Minibinder variants against putative hydrolase EbsB

The target is the bacterial putative hydrolase EbsB: MLRIYVDAATKGNPGESGGGIVYLTDQSRQQLHVPLGIVSNHEAEFKVLIEALKKAIANEDNQQTVLLHSDSKIVVQTIEKNYAKNEKYQPYLAEYQQLEKNFPLLLIEWLPESQNKAADMLARQALQKFYPNKK

The starting minibinder is: MSEEERRRARLQAISASLMDALMGLQRIRAELNRMLKSGDRGGLSAETIEFMISVITAIKDGLKGMHRAVKRQLM

The two are predicted to dock like this:
């Protein structure tokens, strides 16, 4: 089973955004930083989830059960409903739907923020790494 | 154990059972696909195997919906 935890951190809303990914196989634990560009908080949460799924496909880890956790209720509910009322999220849902086709079994689950601290720390590190304050 | 803790434990047990069922369906579907690809079909026609895959896919979709409903109660 592949277990993934994602979170995002944003300077402002919208703003420069960093993504954190905890990527757990049976044999390894990877901690990933990803740049997400200038987006809103909720867009950043969608983007980091999409980047994690792309990573799973690129690593050829997608042929097993994949369990992805997000602390964003909006992201999880949008995927579960398979519908984005807000047009801002429609492109992300569409991209998710295309990626999902590459996964024999993909489960997206919500977890509380208090249980996602490792991914949150990685997201803040990514923000600092890719978008440092110039002083 | 509080009533809320017992409620959550029951829902988590159902969720775990639904995940086990989904993983079992995935294993069956993978074996059926292998049988189609290899041509070693154990005496089943390709048409029969394709039907079985379609049924398993529909059941998997239903169990994913049930799993989501249970997890939503834990949000």
């Amino acid at each position: 089973m592949l277990r993934i935890y994602v979170d995002a951190a944003t300077k402002g809303n919208p703003g420069e955004s960093g993504g954190g990914i905890v990527y757990l196989t049976d044999q390894s634990r990877q901690q990933l930083h990803v740049p997400l560009g200038i987006v809103s908080n909720h867009e950043a949460e969608f983007k980091v989830l999409i980047e994690a799924l792309k990573k799973a496909i690129a690593n050829e880890d997608n042929q097993q059960t994949v369990l992805l956790h997000s602390d964003s209720k909006i992201v999880v509910q949008t995927i579960e409903k398979n519908y984005a009322k807000n047009e801002k999220y429609q492109p992300y849902l569409a991209e998710y739907q295309q990626l999902e086709k590459n996964f024999p079994l993909l489960l997206i689950e919500w977890l509380p923020e208090s249980q996602n601290k490792a991914a949150d720390m990685l997201a803040r590190q990514a923000l600092q790494k890719f978008y440092p304050n110039k002083k | 154990m509080s009533e809320e803790e017992r409620r959550r434990a029951r829902l988590q047990a159902i969720s775990a059972s639904l995940m086990d069922a989904l993983m079992g369906l995935q294993r069956i579907r993978a074996e059926l696909n292998r049988m189609l690809k290899s041509g070693d079909r154990g005496g089943l026609s390709a048409e029969t195997i394709e039907f079985m895959i379609s049924v398993i896919t529909a059941i998997k979709d239903g169990l994913k919906g049930m799993h989501r409903a249970v997890k939503r109660q834990l949000m």

All complexes here are computer models, and every binding outcome is predicted from them rather than measured.

The first step assesses K71E+M75W, and the variant is predicted to bind less strongly than the starting baseline. In the baseline, binder K71 forms a salt bridge with target E109, and binder M75 rests on target V76 and W110. Charge repulsion or excess bulk could be responsible, but the variant cannot be placed reliably on the target. Both mutations are dropped.

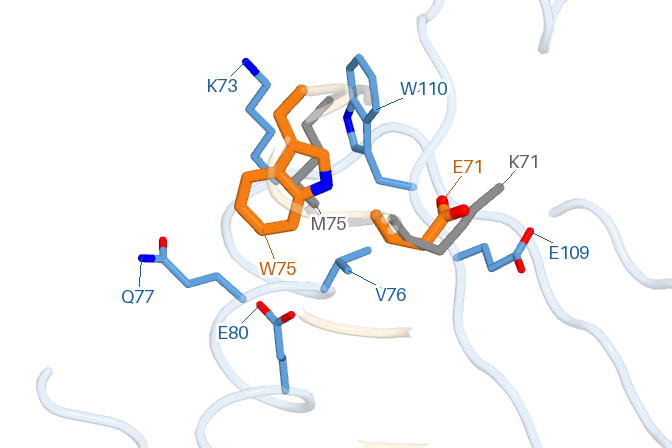
K71E+M75W, with old side chains in gray, new ones in orange and target residues, including V76, E109 and W110, in blue. In every panel, a dashed line is a polar contact in that particular model; a bond that most other predictions lack is treated as absent in the text.

Swapping in H67W is predicted to give a far stronger binder. The histidine, on helix 2, touches and hydrogen-bonds to target E109. Tryptophan gives up that bond but spreads across target strand residues L67, L107, I108 and E109, probably burying more nonpolar surface. Binder M23 also gains contact with target T65, and binder K64 a hydrogen bond to the target's L106 backbone. This becomes the baseline.

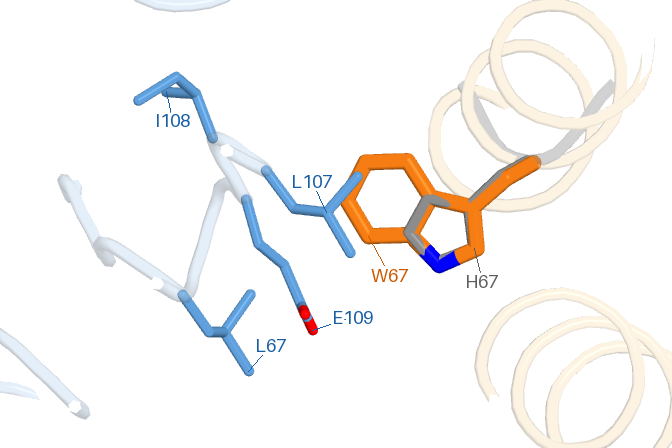
H67W beside target L67, L107, I108 and E109.

If K64E+M75R is made, the binder is expected to bind worse. Glutamate at 64 touches target L105 and L107 but loses the lysine's salt bridge to target E100 and its backbone hydrogen bond. Arginine at the binder's end pairs with target E80 and keeps W110, but leaves K73, V76 and Q77. Either loss could matter, and the baseline stays.

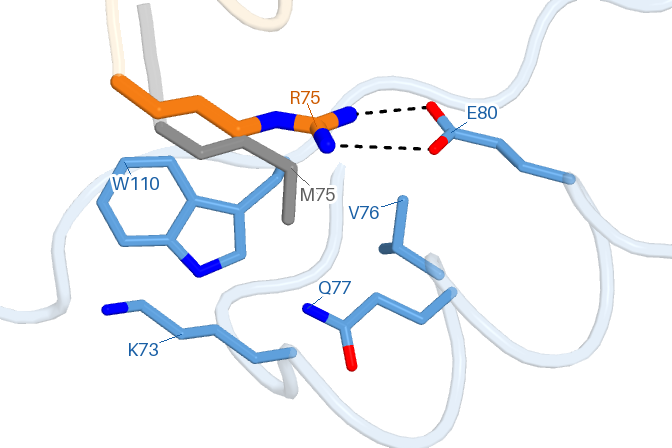
M75R beside target K73, V76, Q77, E80 and W110.

Introduced into the baseline, W67F+R72K produces a large loss in predicted binding. Phenylalanine retains only target L107 from the tryptophan's patch, and the contacts gained by binder M23 and K64 disappear. Lysine at 72 only grazes target E80, where arginine makes a salt bridge. Both substitutions look conservative, yet both seem to lack the necessary reach. Neither is kept.

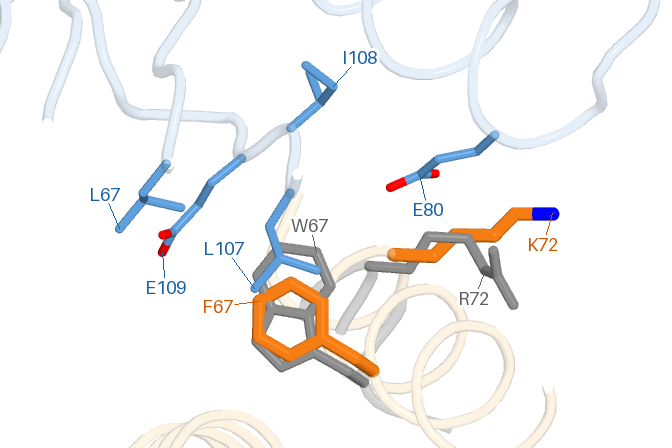
W67F+R72K beside target L67, E80, L107, I108 and E109.

The Q26H+K64N variant is modelled as binding less strongly than the baseline. On helix 1, histidine stays against target P104 and L105, trading a hydrogen bond with target T65 for one with the Q63 backbone. Asparagine at 64 loses the bonds to target E100 and L106, and binder K60 releases the target's P104 backbone. These lost polar links may explain the decline, and the pair is dropped.

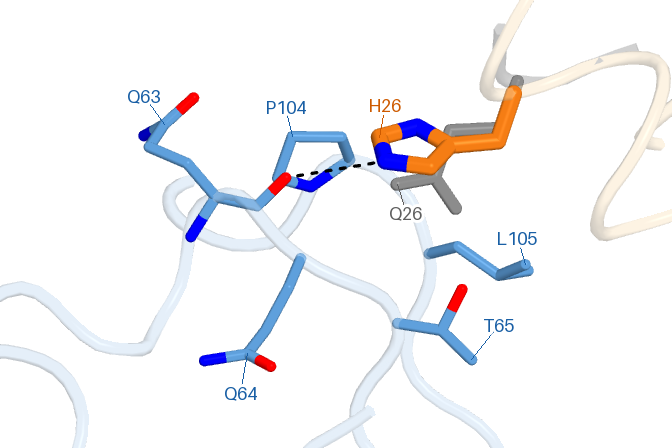
Q26H beside target Q63, T65, P104 and L105.

Swapping in L74F leaves an about equally good binder in the prediction. Leucine and phenylalanine both merely brush target W110 from the end of helix 2, so the ring apparently finds no more surface to cover. L74 stays.

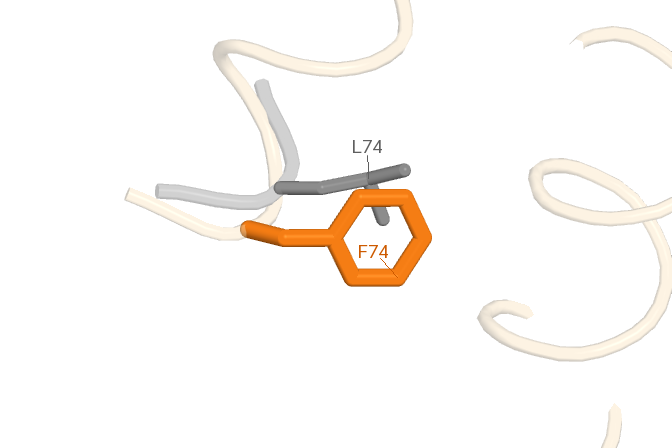
L74F, with no target residue near enough to draw.

With K60W+R72F, the binder is expected to bind far worse. In the baseline, binder K60 bonds to the target's P104 backbone and lies against L105, while binder R72 pairs with target E80. Phenylalanine cannot form that salt bridge, a plausible cause, though the variant's placement is too uncertain to show new contacts. The baseline is unchanged.

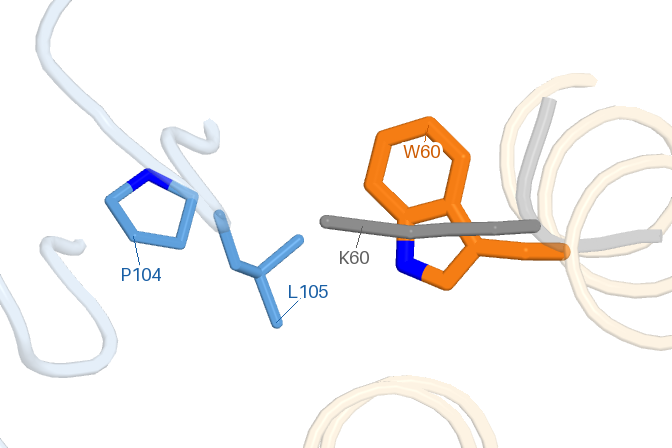
K60W beside target P104 and L105.

Introducing G42A+K71N produces essentially no net change in predicted binding. Binder loop position 42 has no stable target contact with either residue. Asparagine at 71 gives up the salt bridge and most of the contact with target E109, suggesting that this charge pair is dispensable. The variant is not carried forward.

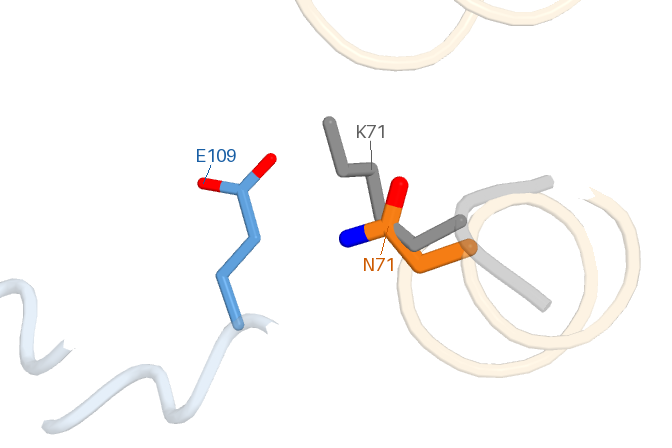
K71N beside target E109.

Assessed against the baseline, L22P+K71R is predicted to bind far less strongly. Arginine preserves the salt bridge to target E109, and proline meets target L105, which leucine only skims. However, the binder shifts: its M19 gains target M1, while its M23 leaves target M1 and T65 and its Q26 leaves target L105. Proline lacks the backbone hydrogen a helix needs and may distort helix 1. Both mutations are set aside.

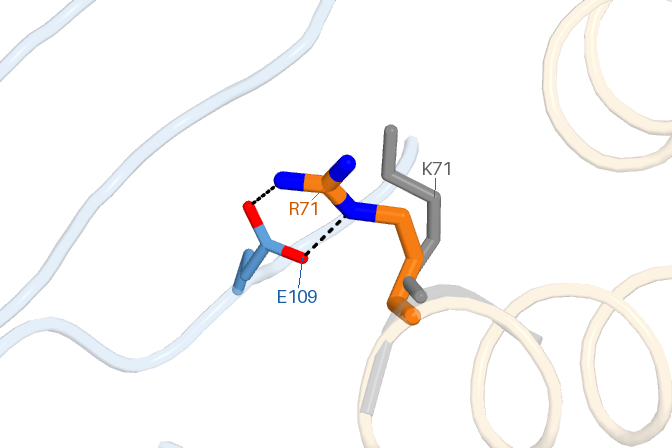
K71R beside target E109, with the old binder overlaid on the new pose.

Swapping in M19L is predicted to leave binding about as good. Methionine on helix 1 lies against target L67 and L107, whereas leucine only grazes target M1 and L107. Binder L22 settles onto target L107, perhaps compensating. M19 stays.

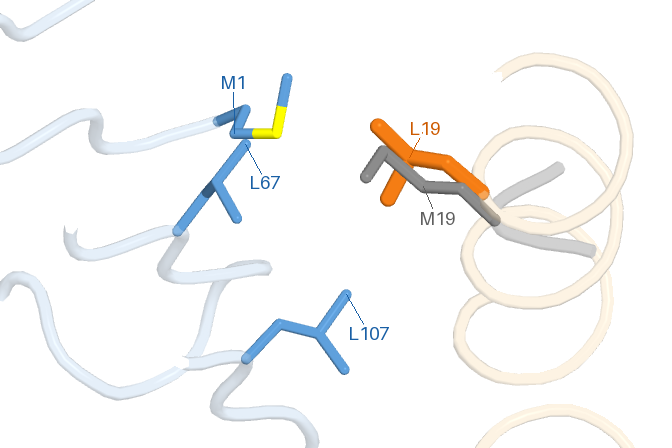
M19L beside target M1, L67 and L107.

If L22M+K71N is made, the binder is expected to bind better. The longer, flexible methionine lies against target L105 and L107, which leucine hardly reaches. Asparagine again loses the salt bridge to target E109, and binder R72 adds packing against target E80. Since K71N is roughly neutral alongside G42A, methionine is the likelier contributor, though it is not tested alone. Both mutations enter the baseline.

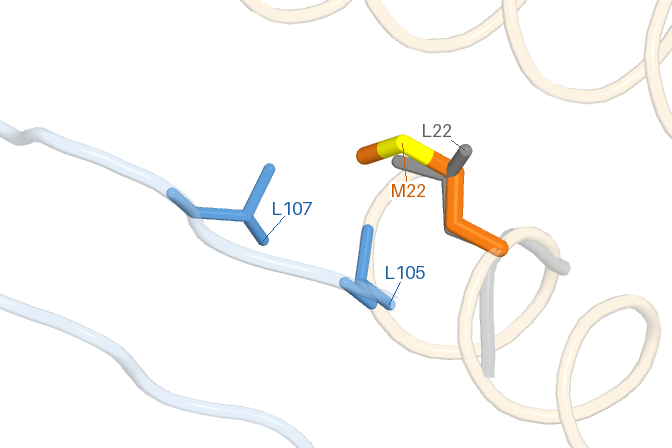
L22M beside target L105 and L107.

On this baseline, R72K produces a large loss in computed binding. Arginine lies against target E80 and forms a salt bridge with it, while lysine holds no lasting contact. The binder shifts, moving its M23 from target M1 to Q64, P104 and L105. Binder R29 loses its hydrogen bond to the target's P104 backbone, and binder K64 its bridge to target E100. Positive charge alone seems insufficient, with arginine's reach and broad guanidinium group probably anchoring helix 2. R72 stays.

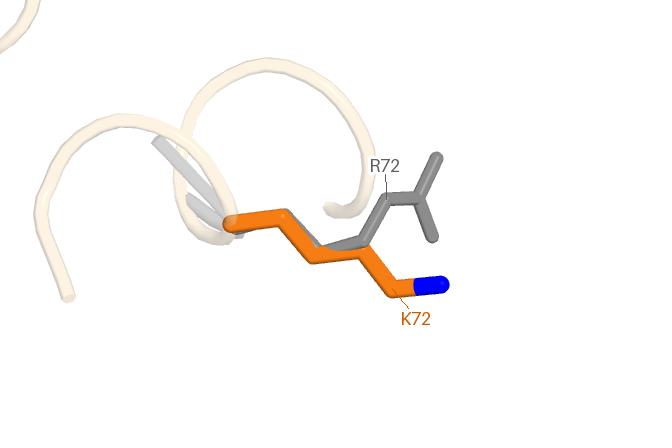
R72K, with the old binder overlaid on the new pose and no target residue near enough to draw.

The L74I+M75S variant is predicted to bind far less strongly than the baseline. Isoleucine loses the faint contact with target W110, and small, polar serine abandons methionine's patch of target K73, V76, Q77 and W110. Binder M23, R29 and K64 change contacts as in the previous step. Lost terminal packing is a likely cause, although isoleucine may contribute. Neither is kept.

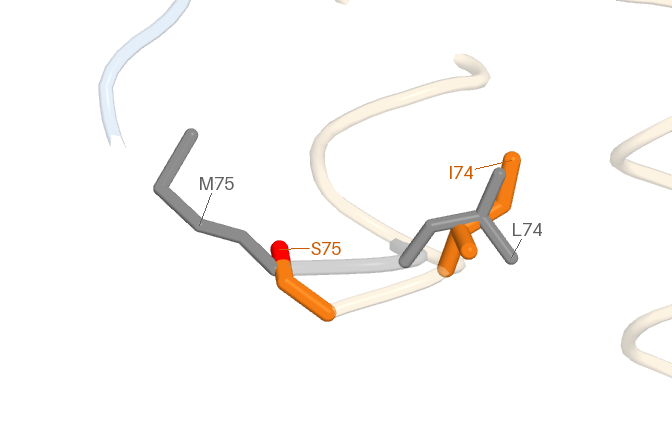
L74I+M75S, with the old binder overlaid on the new pose and no target residue within drawing range.

Swapping in M23D+K60I gives a stronger binder in the prediction. Aspartate on helix 1 keeps methionine's contacts with target M1 and T65 and adds a hydrogen bond to T65. Isoleucine at 60 loses the bond to the target's P104 backbone and only brushes L105. Binder N71 gains a hydrogen bond to target E109, while binder M19, M22 and Q26 lose target L107, L105 and P104, respectively. The new bonds may help, but these mixed changes do not clearly explain the gain. Both mutations join the baseline.

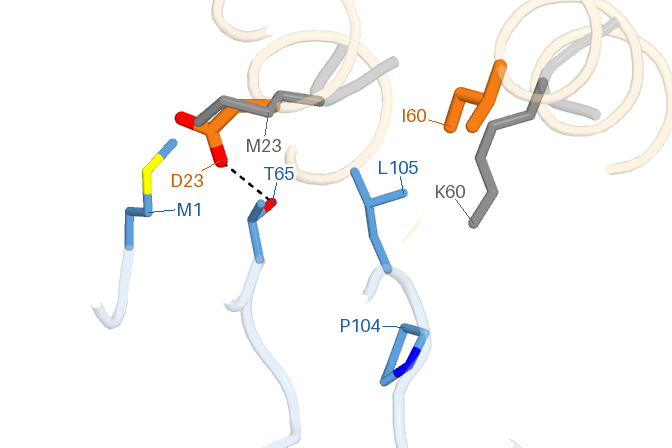
M23D+K60I beside target M1, T65, P104 and L105.

If R29W+K64F is made, binding is expected to be far worse. In the baseline, binder R29 bonds to the target's P104 backbone and binder K64 rests on target L107. Bulky rings may fit poorly where these flexible, charged chains sit, but the variant yields no dependable complex to confirm this. The baseline stands.

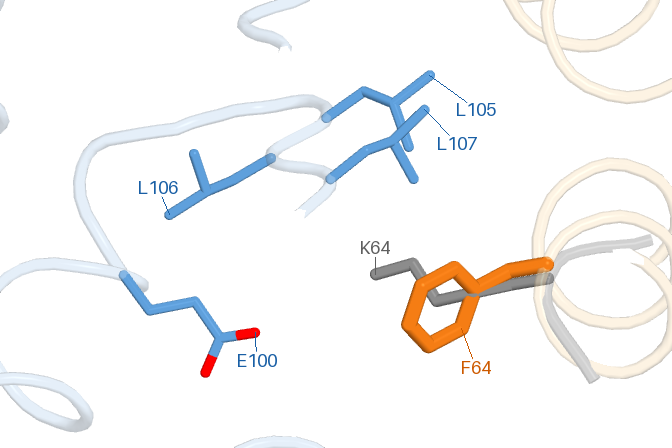
K64F beside target E100, L105, L106 and L107, with the variant overlaid on the earlier design's pose.

Introduced into the baseline, R29A+W67M produces a large predicted loss of binding. Alanine cannot make arginine's bond to target P104, and methionine keeps target L107 and E109 but misses I108. Binder Q26 regains target P104, binder N71 moves from target E109 to E80, and binder R72 loses its salt bridge there. Anchors on both helices appear weakened, so neither mutation can be singled out. Both are dropped.

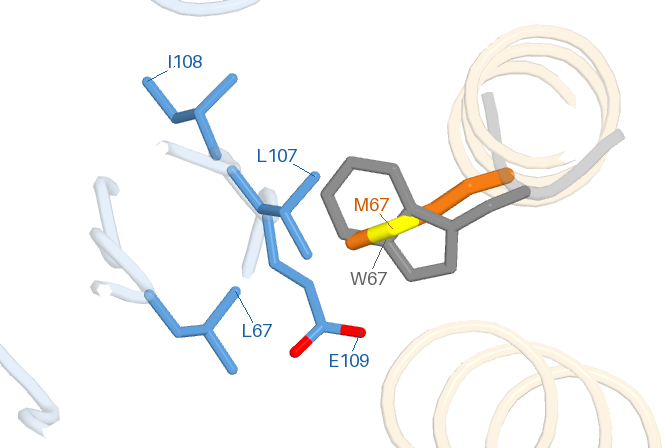
W67M beside target L67, L107, I108 and E109.

The best design overall carries L22M+M23D+K60I+H67W+K71N and is predicted to bind far better than the start, with a confidently modelled interface: MSEEERRRARLQAISASLMDAMDGLQRIRAELNRMLKSGDRGGLSAETIEFMISVITAIIDGLKGMWRAVNRQLM

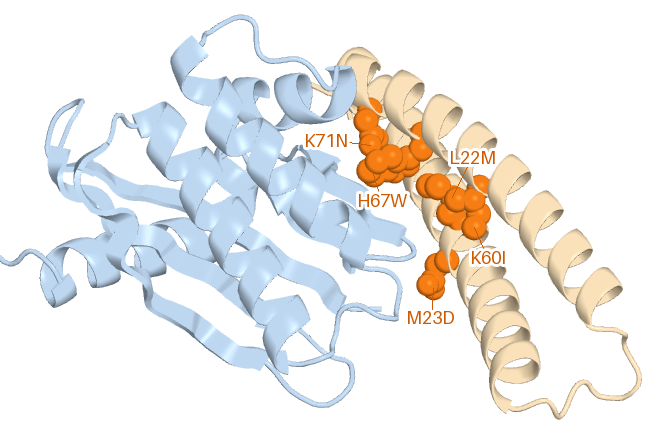
The whole final complex, with the target in pale blue, the binder in pale orange and side chains that differ from the start as orange spheres.

The predictions most clearly favor tryptophan at binder position 67, covering target L107, I108 and E109, and arginine at 72, paired with target E80. Single mutations support both. Paired mutations suggest methionine at binder 22 against target L107, methionine at 75 against the target's V76 and W110 patch, arginine at 29 for the target's P104 backbone, and lysine at 64 beside target L107. Aspartate at binder 23, bonded to target T65, is favored together with isoleucine at 60.

Binder position 19 tolerates leucine, 71 asparagine and 74 phenylalanine. The predictions disfavor lysine at 72 and smaller side chains at 67. With less certainty about the individual cause, they also argue against proline within helix 1, replacing binder M75, aromatic residues at 29, 60, 64 or 72, and glutamate at 64 or 71 near the target's acidic E100 and E109.